The target is translation elongation factor EF1B beta/delta subunit guanine nucleotide exchange domain-containing protein.

Target sequence: MFGSDDEDDDEAARVREERLAEYRKKKEAKPKVVAKSVVTLDVKPWDDETDMAALEKEVRGIEKDGLVWGASKLVTVGFGIKKLQINLVVEDDKISLDELQEQIQEFEDYVQSTDVAAMQKL

Starting nanobody sequence: EVQLLESGGGEVQPGGSLRLSCAASGFTLPIDFSSWYRQAPGKQREWVSVISSGGYTQYAESVKGRFTISRDNAKNTLYLQMSSLRAEDTAVYYCTSITVSDGDDVEPQVYWGQGTLVTVKP

Modelled complex:
């Protein structure tokens, strides 16, 4: 078996590489579905003295690929406290809502809690 | 009654340009997000672009640098300027609008147009 037929080994490698290239082309040619969702987040402050404009500025300051902030409003929750209710559109494969909520909750001077108030796949 | 009416579709040569319009009427709530989607024959509907009321935009990777989304808020009209068109851009293009929440309902309302056909001849 010395001086083996290198062309048979090269041809097998070439066929394998060709099959891999065909497989990649088929996978790349398949339609990619970019799933988007519209989400409404509630962001609750600690108390009625929390600077809600500053809270909103910090929230909107979060920039992520696949995240677009929308409109917001302040909604009364009782005892003089208002929550920030803010809409966003997210790309489902790029944005973890759990991670986003954790990041918002890191604004410990402003944010007591967050909730997903509504979610609708687009 | 809420309506979204797309226009501007048609036949175009590869490398050509078209501008799609989507006229919005009958809305009683502010529009928060506007988007373009497209669906080629035999394929799933895919997201193309989104613009927020604040003017922030995102694009699908397949159209970045070739398509531009914009809004004329005074005319309540969404646009998609398409350039460097390719055969794979052939599809029915749909506009969407997402409104802010209404009263006690936190869920944003999502509306779809009927679509306009864009054909890029090979």
């Amino acid at each position: 078996m010395f001086g083996s037929d290198d062309e048979d080994d090269d041809e097998a490698a070439r066929v394998r590489e060709e099959r891999l290239a065909e497989y990649r082309k088929k996978k790349e040619a398949k339609p990619k579905v970019v799933a988007k969702s519209v989400v409404t987040l509630d962001v609750k402050p600690w108390d009625d003295e929390t600077d809600m404009a500053a809270l909103e500025k910090e929230v909107r300051g979060i920039e992520k690929d696949g995240l677009v902030w929308g409109a917001s409003k302040l909604v009364t929750v009782g005892f003089g406290i208002k929550k920030l209710q803010i809409n966003l559109v997210v790309e489902d494969d790029k944005i973890s809502l759990d991670e986003l909520q954790e990041q918002i909750q890191e604004f410990e001077d402003y944010v007591q809690s967050t909730d997903v108030a509504a979610m609708q796949k687009l | 009654e809420v309506q979204l009416l797309e226009s501007g579709g048609g036949e175009v040569q590869p490398g050509g340009s078209l501008r799609l319009s989507c006229a919005a009427s009958g809305f009683t709530l502010p529009i928060d997000f506007s988007s373009w989607y497209r669906q080629a024959p035999g394929k799933q509907r895919e997201w193309v672009s989104v613009i927020s009321s604040g003017g922030y935009t995102q694009y699908a990777e397949s159209v970045k640098g070739r398509f531009t989304i914009s809004r004329d808020n005074a005319k309540n009209t969404l646009y998609l300027q398409m350039s460097s068109l390719r055969a794979e851009d052939t599809a029915v293009y749909y506009c969407t609008s997402i409104t802010v929440s209404d009263g006690d309902d936190v869920e944003p309302q999502v509306y779809w147009g009927q679509g306009t056909l864009v054909t890029v001849k090979p």

All structures and binding effects here are computed, not measured at the bench.

We begin with Y56G in the binder's CDR2, numbering each chain sequentially. The tyrosine only grazes target V68. The modelled interaction gets stronger, and this mutant replaces the start as our reference. Glycine hardly engages V68 either, but binder S52 gains a hydrogen bond to the target's W69 backbone, while binder V106 and P108 meet target A118 and Q120. Removing the ring may let the surfaces settle together.

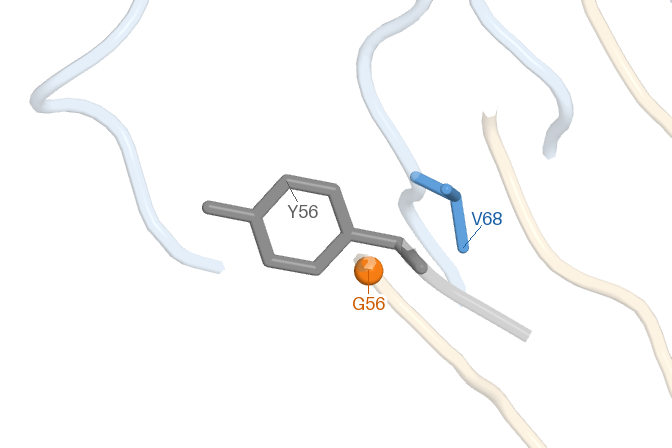
Y56G beside target V68, with the old side chain gray, the new residue orange and the target blue. Only one of the repeated predictions is pictured each time, with dashes for its possible hydrogen bonds; some don't hold up in repeat predictions, and the text doesn't count them.

Next is V110E in CDR3, where valine lightly brushes target Q120 and L122. This weakens the modelled interaction, so valine stays. Glutamate only skims L122, the pose shifts, and binder W47 and Q58 lose contacts with target V34 and K36, respectively. A charge probably sits poorly beside that leucine.

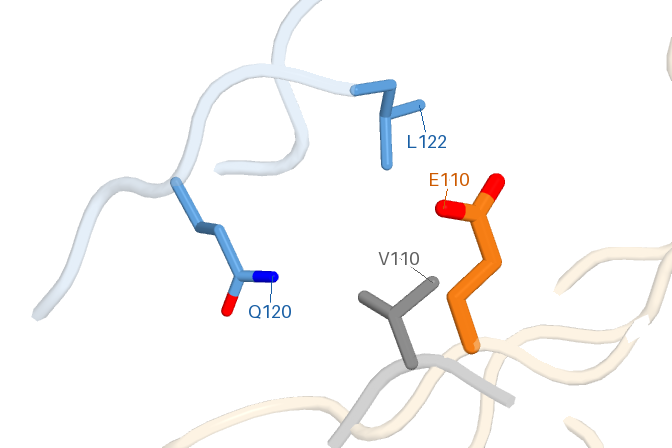
V110E with target Q120 and L122.

In CDR1, D32S replaces an aspartate that lies against target G70 and A71 and hydrogen-bonds to N87 and the A71 backbone. The modelled interaction becomes much weaker. Serine preserves those bonds but loses G70, suggesting that aspartate's fit or charge matters beyond hydrogen bonding.

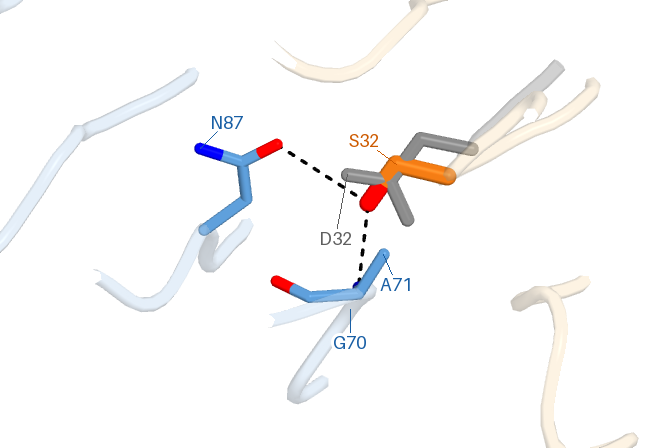
D32S with target G70, A71 and N87.

Now take S34M, P108A and V110L together. S34 in CDR1 has no stable target partner, P108 in CDR3 rests on target V38 and Q120, and V110 grazes Q120 and L122. We get a stronger modelled interaction, and all three mutations enter the reference. M34 still lacks a partner, A108 keeps V38, and L110 settles against target L122. Leucine's longer hydrophobic reach is a plausible reason, but this mutant cannot apportion credit.

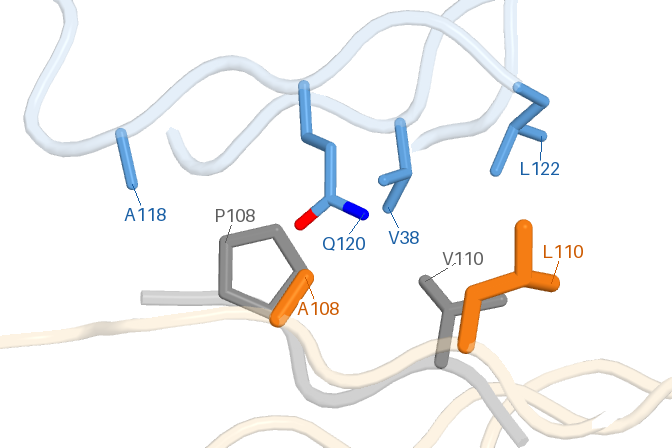
P108A and V110L with target V38, A118, Q120 and L122.

Q58R changes a CDR2 glutamine resting against target G66 and V68. Here the modelled interaction weakens sharply. Arginine keeps V68 and hydrogen-bonds to the target's L67 backbone, but the G66 contact goes, and binder W47 leaves target V34. The longer, charged side chain may disturb neighbouring packing.

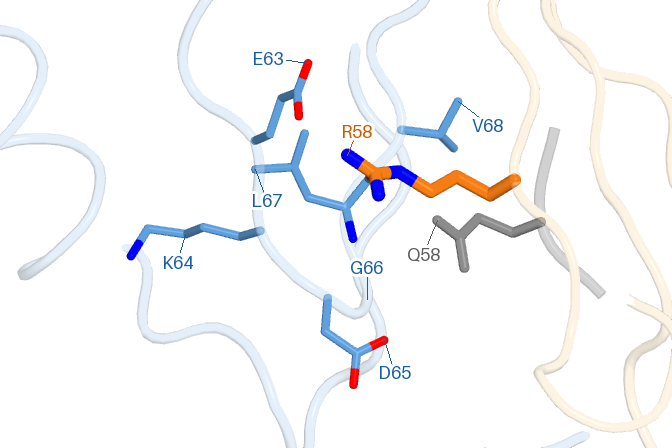
Q58R with target residues E63 through V68.

Q58S shortens that same glutamine beside target G66 and V68. The modelled interaction is about as strong as before, and the reference keeps glutamine. Serine makes only glancing contact with target K36 and V68, so glutamine's packing appears dispensable.

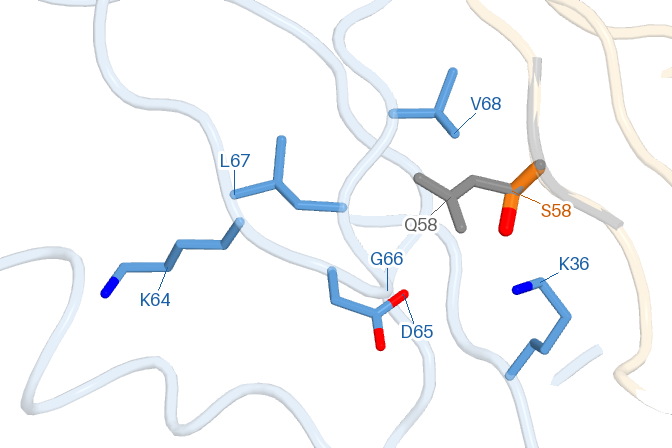
Q58S with target K36 and K64 through V68.

Also in CDR2, S53R replaces a serine at the fringe of target A71. The result is a weaker modelled interaction. Arginine finds no lasting partner, and the contacts offer no clear explanation.

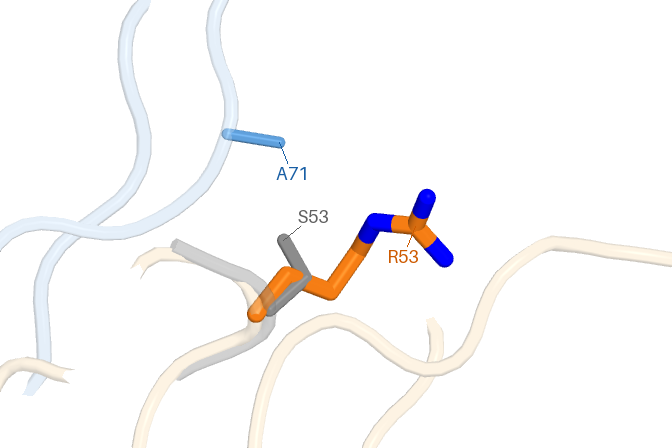
S53R beside target A71.

D105F alters a CDR3 aspartate that has no consistent contact with the target. The modelled interaction loses strength. Phenylalanine finds no partner either, while binder I98, V100 and V106 lose their packing against target V38, N87 and T40, respectively. The mutation may act indirectly by reshaping the loop.

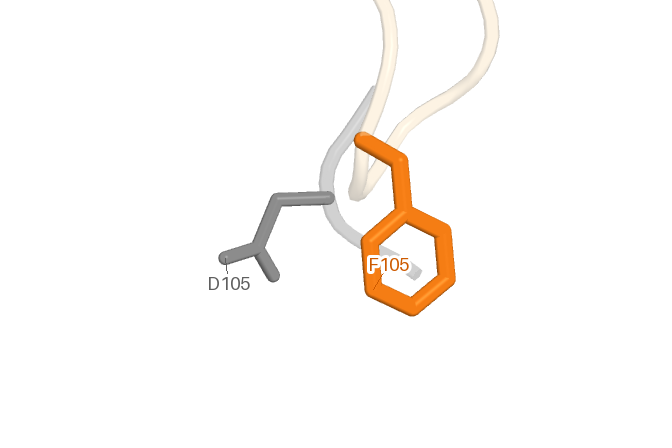
D105F, with no target residue near enough to draw.

With S52Y, we replace the CDR2 serine that hydrogen-bonds to the target's W69 backbone. The modelled interaction is far weaker, and the binder can no longer be placed reliably. There may be too little room for a ring against this strand, though we have no trustworthy new contacts to inspect.

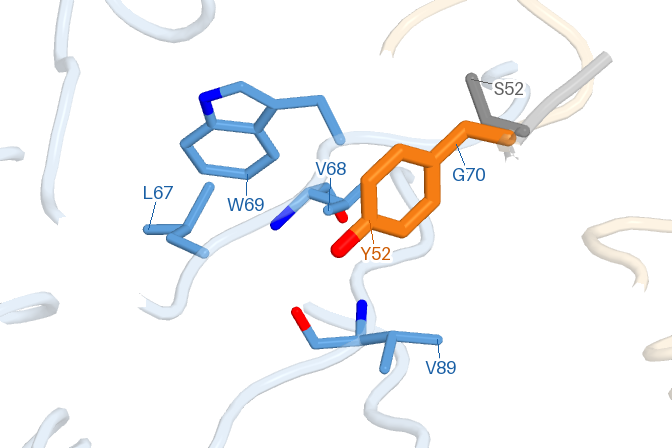
S52Y laid onto the reference pose, with target L67 through G70 and V89.

Back in CDR3, D102Y replaces an aspartate that forms a salt bridge with target K73. The modelled interaction strengthens, making this mutant the reference. Tyrosine lies across target S72, K73, Q85 and N87 and hydrogen-bonds to N87, while binder V106 gains contact with target Q85 and A117. A broad ring with a polar tip apparently suits these neighbouring strands better than the charge pair does.

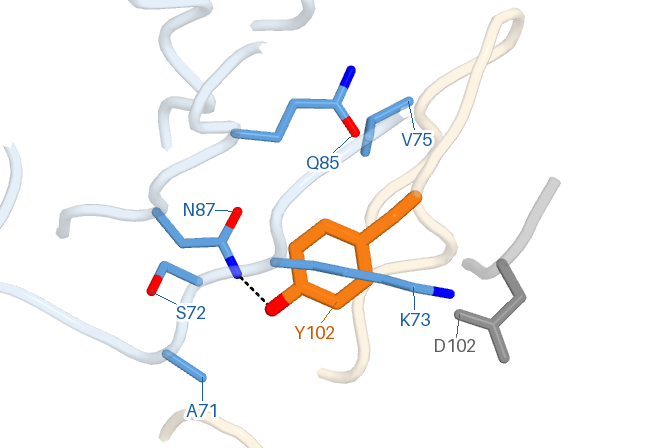
D102Y with target residues including S72, K73, Q85 and N87.

Y102I puts isoleucine in place of that ring spanning target S72, K73, Q85 and N87. The modelled interaction gets weaker, so tyrosine stays. Isoleucine reaches K73 and Q85 but misses S72 and N87, and binder Q58 changes partners. Hydrophobicity alone seems a poor substitute for tyrosine's reach and hydroxyl.

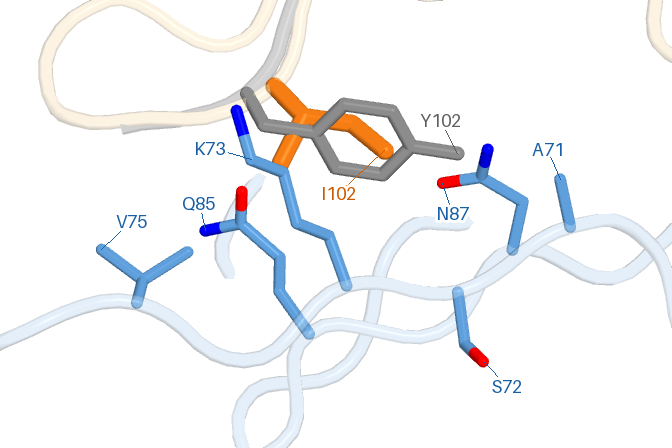
Y102I with target residues including S72, K73, Q85 and N87.

S52A removes the hydroxyl from the serine bonded to the target's W69 backbone. Little changes in the strength of the modelled interaction, and serine is retained. Alanine just brushes target V68, W69 and G70. Taken with S52Y, this suggests that small size matters more here than the hydrogen bond.

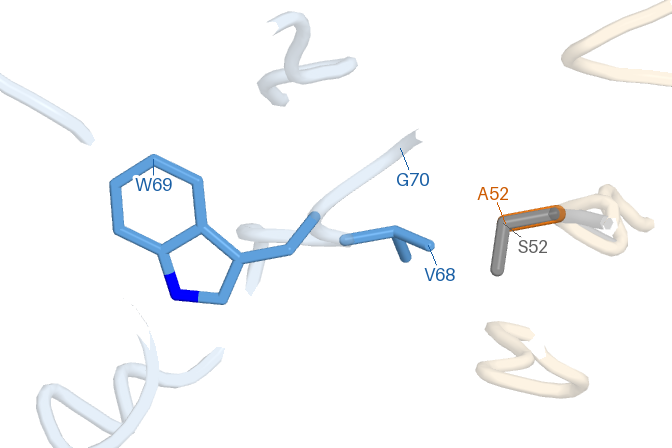
S52A with target V68, W69 and G70.

D32E lengthens the aspartate contacting target G70, A71 and N87 while preserving its charge. A much weaker modelled interaction follows. The hydrogen bonds survive, but G70 packing disappears, as does the packing of binder Y102 on target N87 and binder V106 on target A117. Negative charge appears insufficient without the matching length.

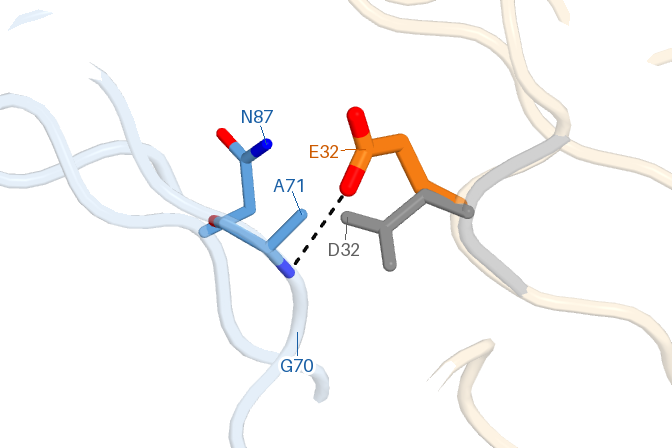
D32E with target G70, A71 and N87, the reference binder laid onto the new pose.

A108P restores proline where alanine now only skims target V38 and Q120. The modelled interaction holds roughly steady, and the reference keeps alanine. Proline sits against both residues, but binder Y102 and V106 lose packing against target N87 and Q85, perhaps offsetting that gain. This hints that the earlier triple mutant owes more to S34M, V110L or both than to P108A.

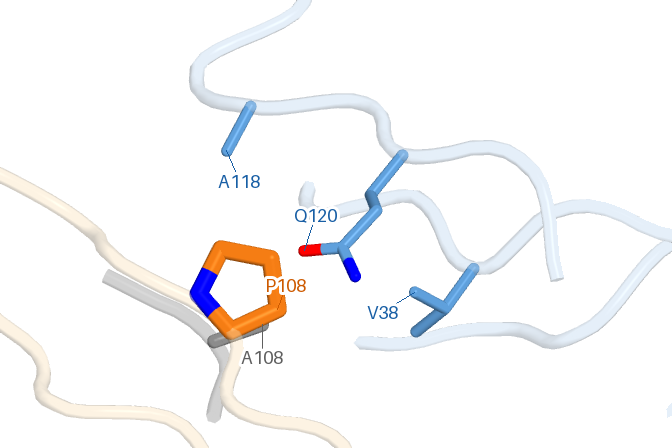
A108P with target V38, A118 and Q120.

Now we combine D32Q, Q58S and A108P. In the reference, D32 contacts target G70, A71 and N87; Q58 touches G66 and hydrogen-bonds to K36 and E91; and A108 grazes V38 and Q120. Together they weaken the modelled interaction greatly. Q32 keeps its hydrogen bonds but loses target G70, S58 retains only faint contacts, and P108 meets target V38, A118 and Q120. Since Q58S and A108P are each roughly neutral alone, suspicion falls on D32Q.

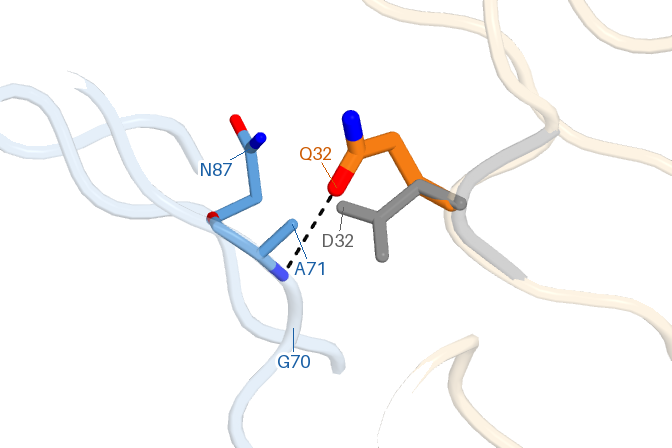
D32Q in the combined mutant, with target G70, A71 and N87 and the reference binder laid onto the new pose.

V106H replaces a CDR3 valine nestled among target T40, Q85, A117 and A118. The modelled interaction comes out weaker. Histidine keeps T40 and A118 and hydrogen-bonds to T40, but gives up Q85 and A117. A compact, nonpolar side chain probably fits this patch better.

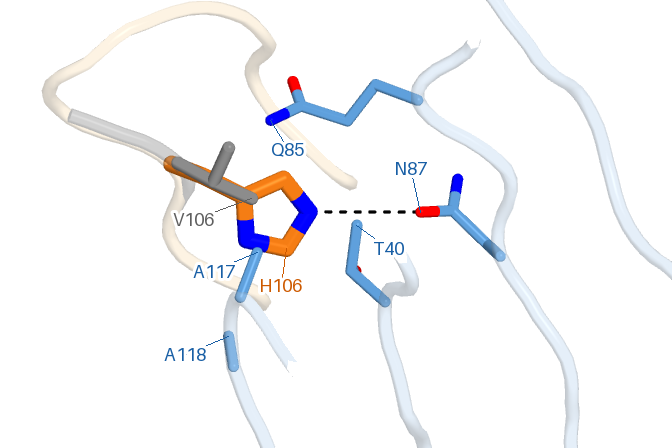
V106H with target T40, Q85, N87, A117 and A118.

Consider D32Q alone, again replacing the aspartate against target G70, A71 and N87. The modelled interaction gets far weaker, and aspartate stays. Glutamine touches A71 and still hydrogen-bonds to N87, but loses G70 and the A71 backbone bond, while binder Y102 lets go of target N87. This mutation could account for the combined mutant's decline. Every replacement tried here loses G70, which points to a closely constrained fit.

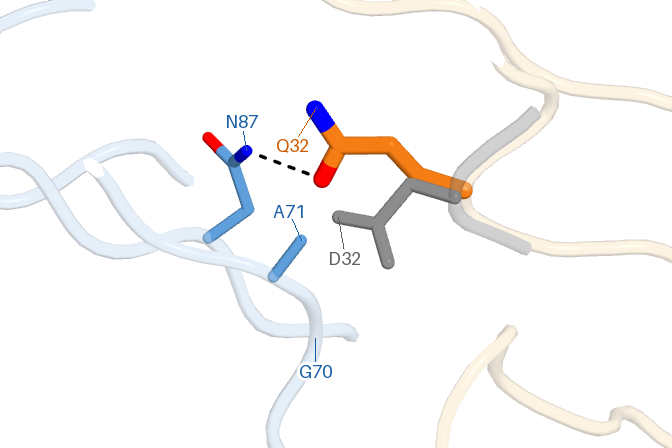
D32Q with target G70, A71 and N87.

The top-ranked design in this series carries S34M, Y56G, D102Y, P108A and V110L. Its modelled interaction is much stronger than that of the start, and its interface is predicted with confidence.

Final sequence: EVQLLESGGGEVQPGGSLRLSCAASGFTLPIDFMSWYRQAPGKQREWVSVISSGGGTQYAESVKGRFTISRDNAKNTLYLQMSSLRAEDTAVYYCTSITVSYGDDVEAQLYWGQGTLVTVKP

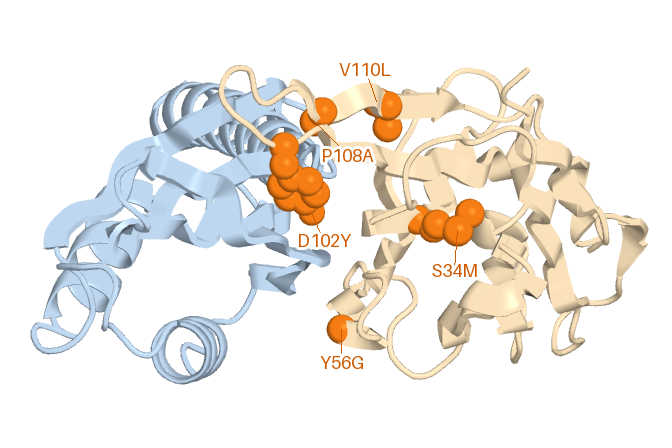
The final complex, with the target pale blue, the binder pale orange and side chains that differ from the start as orange spheres.

So what does this target want? The predictions favor close coverage of its strands. That means aspartate at binder position 32, against target G70, A71 and N87, and tyrosine at 102, across S72, K73, Q85 and N87. They favor compact valine at 106 and a nonpolar residue at 110 beside target L122, although leucine is tested there only in combination. Binder F33, W47 and I98 supply further hydrophobic packing, with F33 spanning target V38, V68 through G70 and N87 through V89, but these positions are never varied.

In CDR2, the predictions favor glycine over tyrosine at 56, serine or alanine at 52, and glutamine or serine at 58. In CDR3, position 108 accepts alanine or proline. They argue against a bulky ring at 52, arginine at 53 or 58, phenylalanine at 105 and glutamate at 110, and against trading a snug fit for an extra hydrogen bond.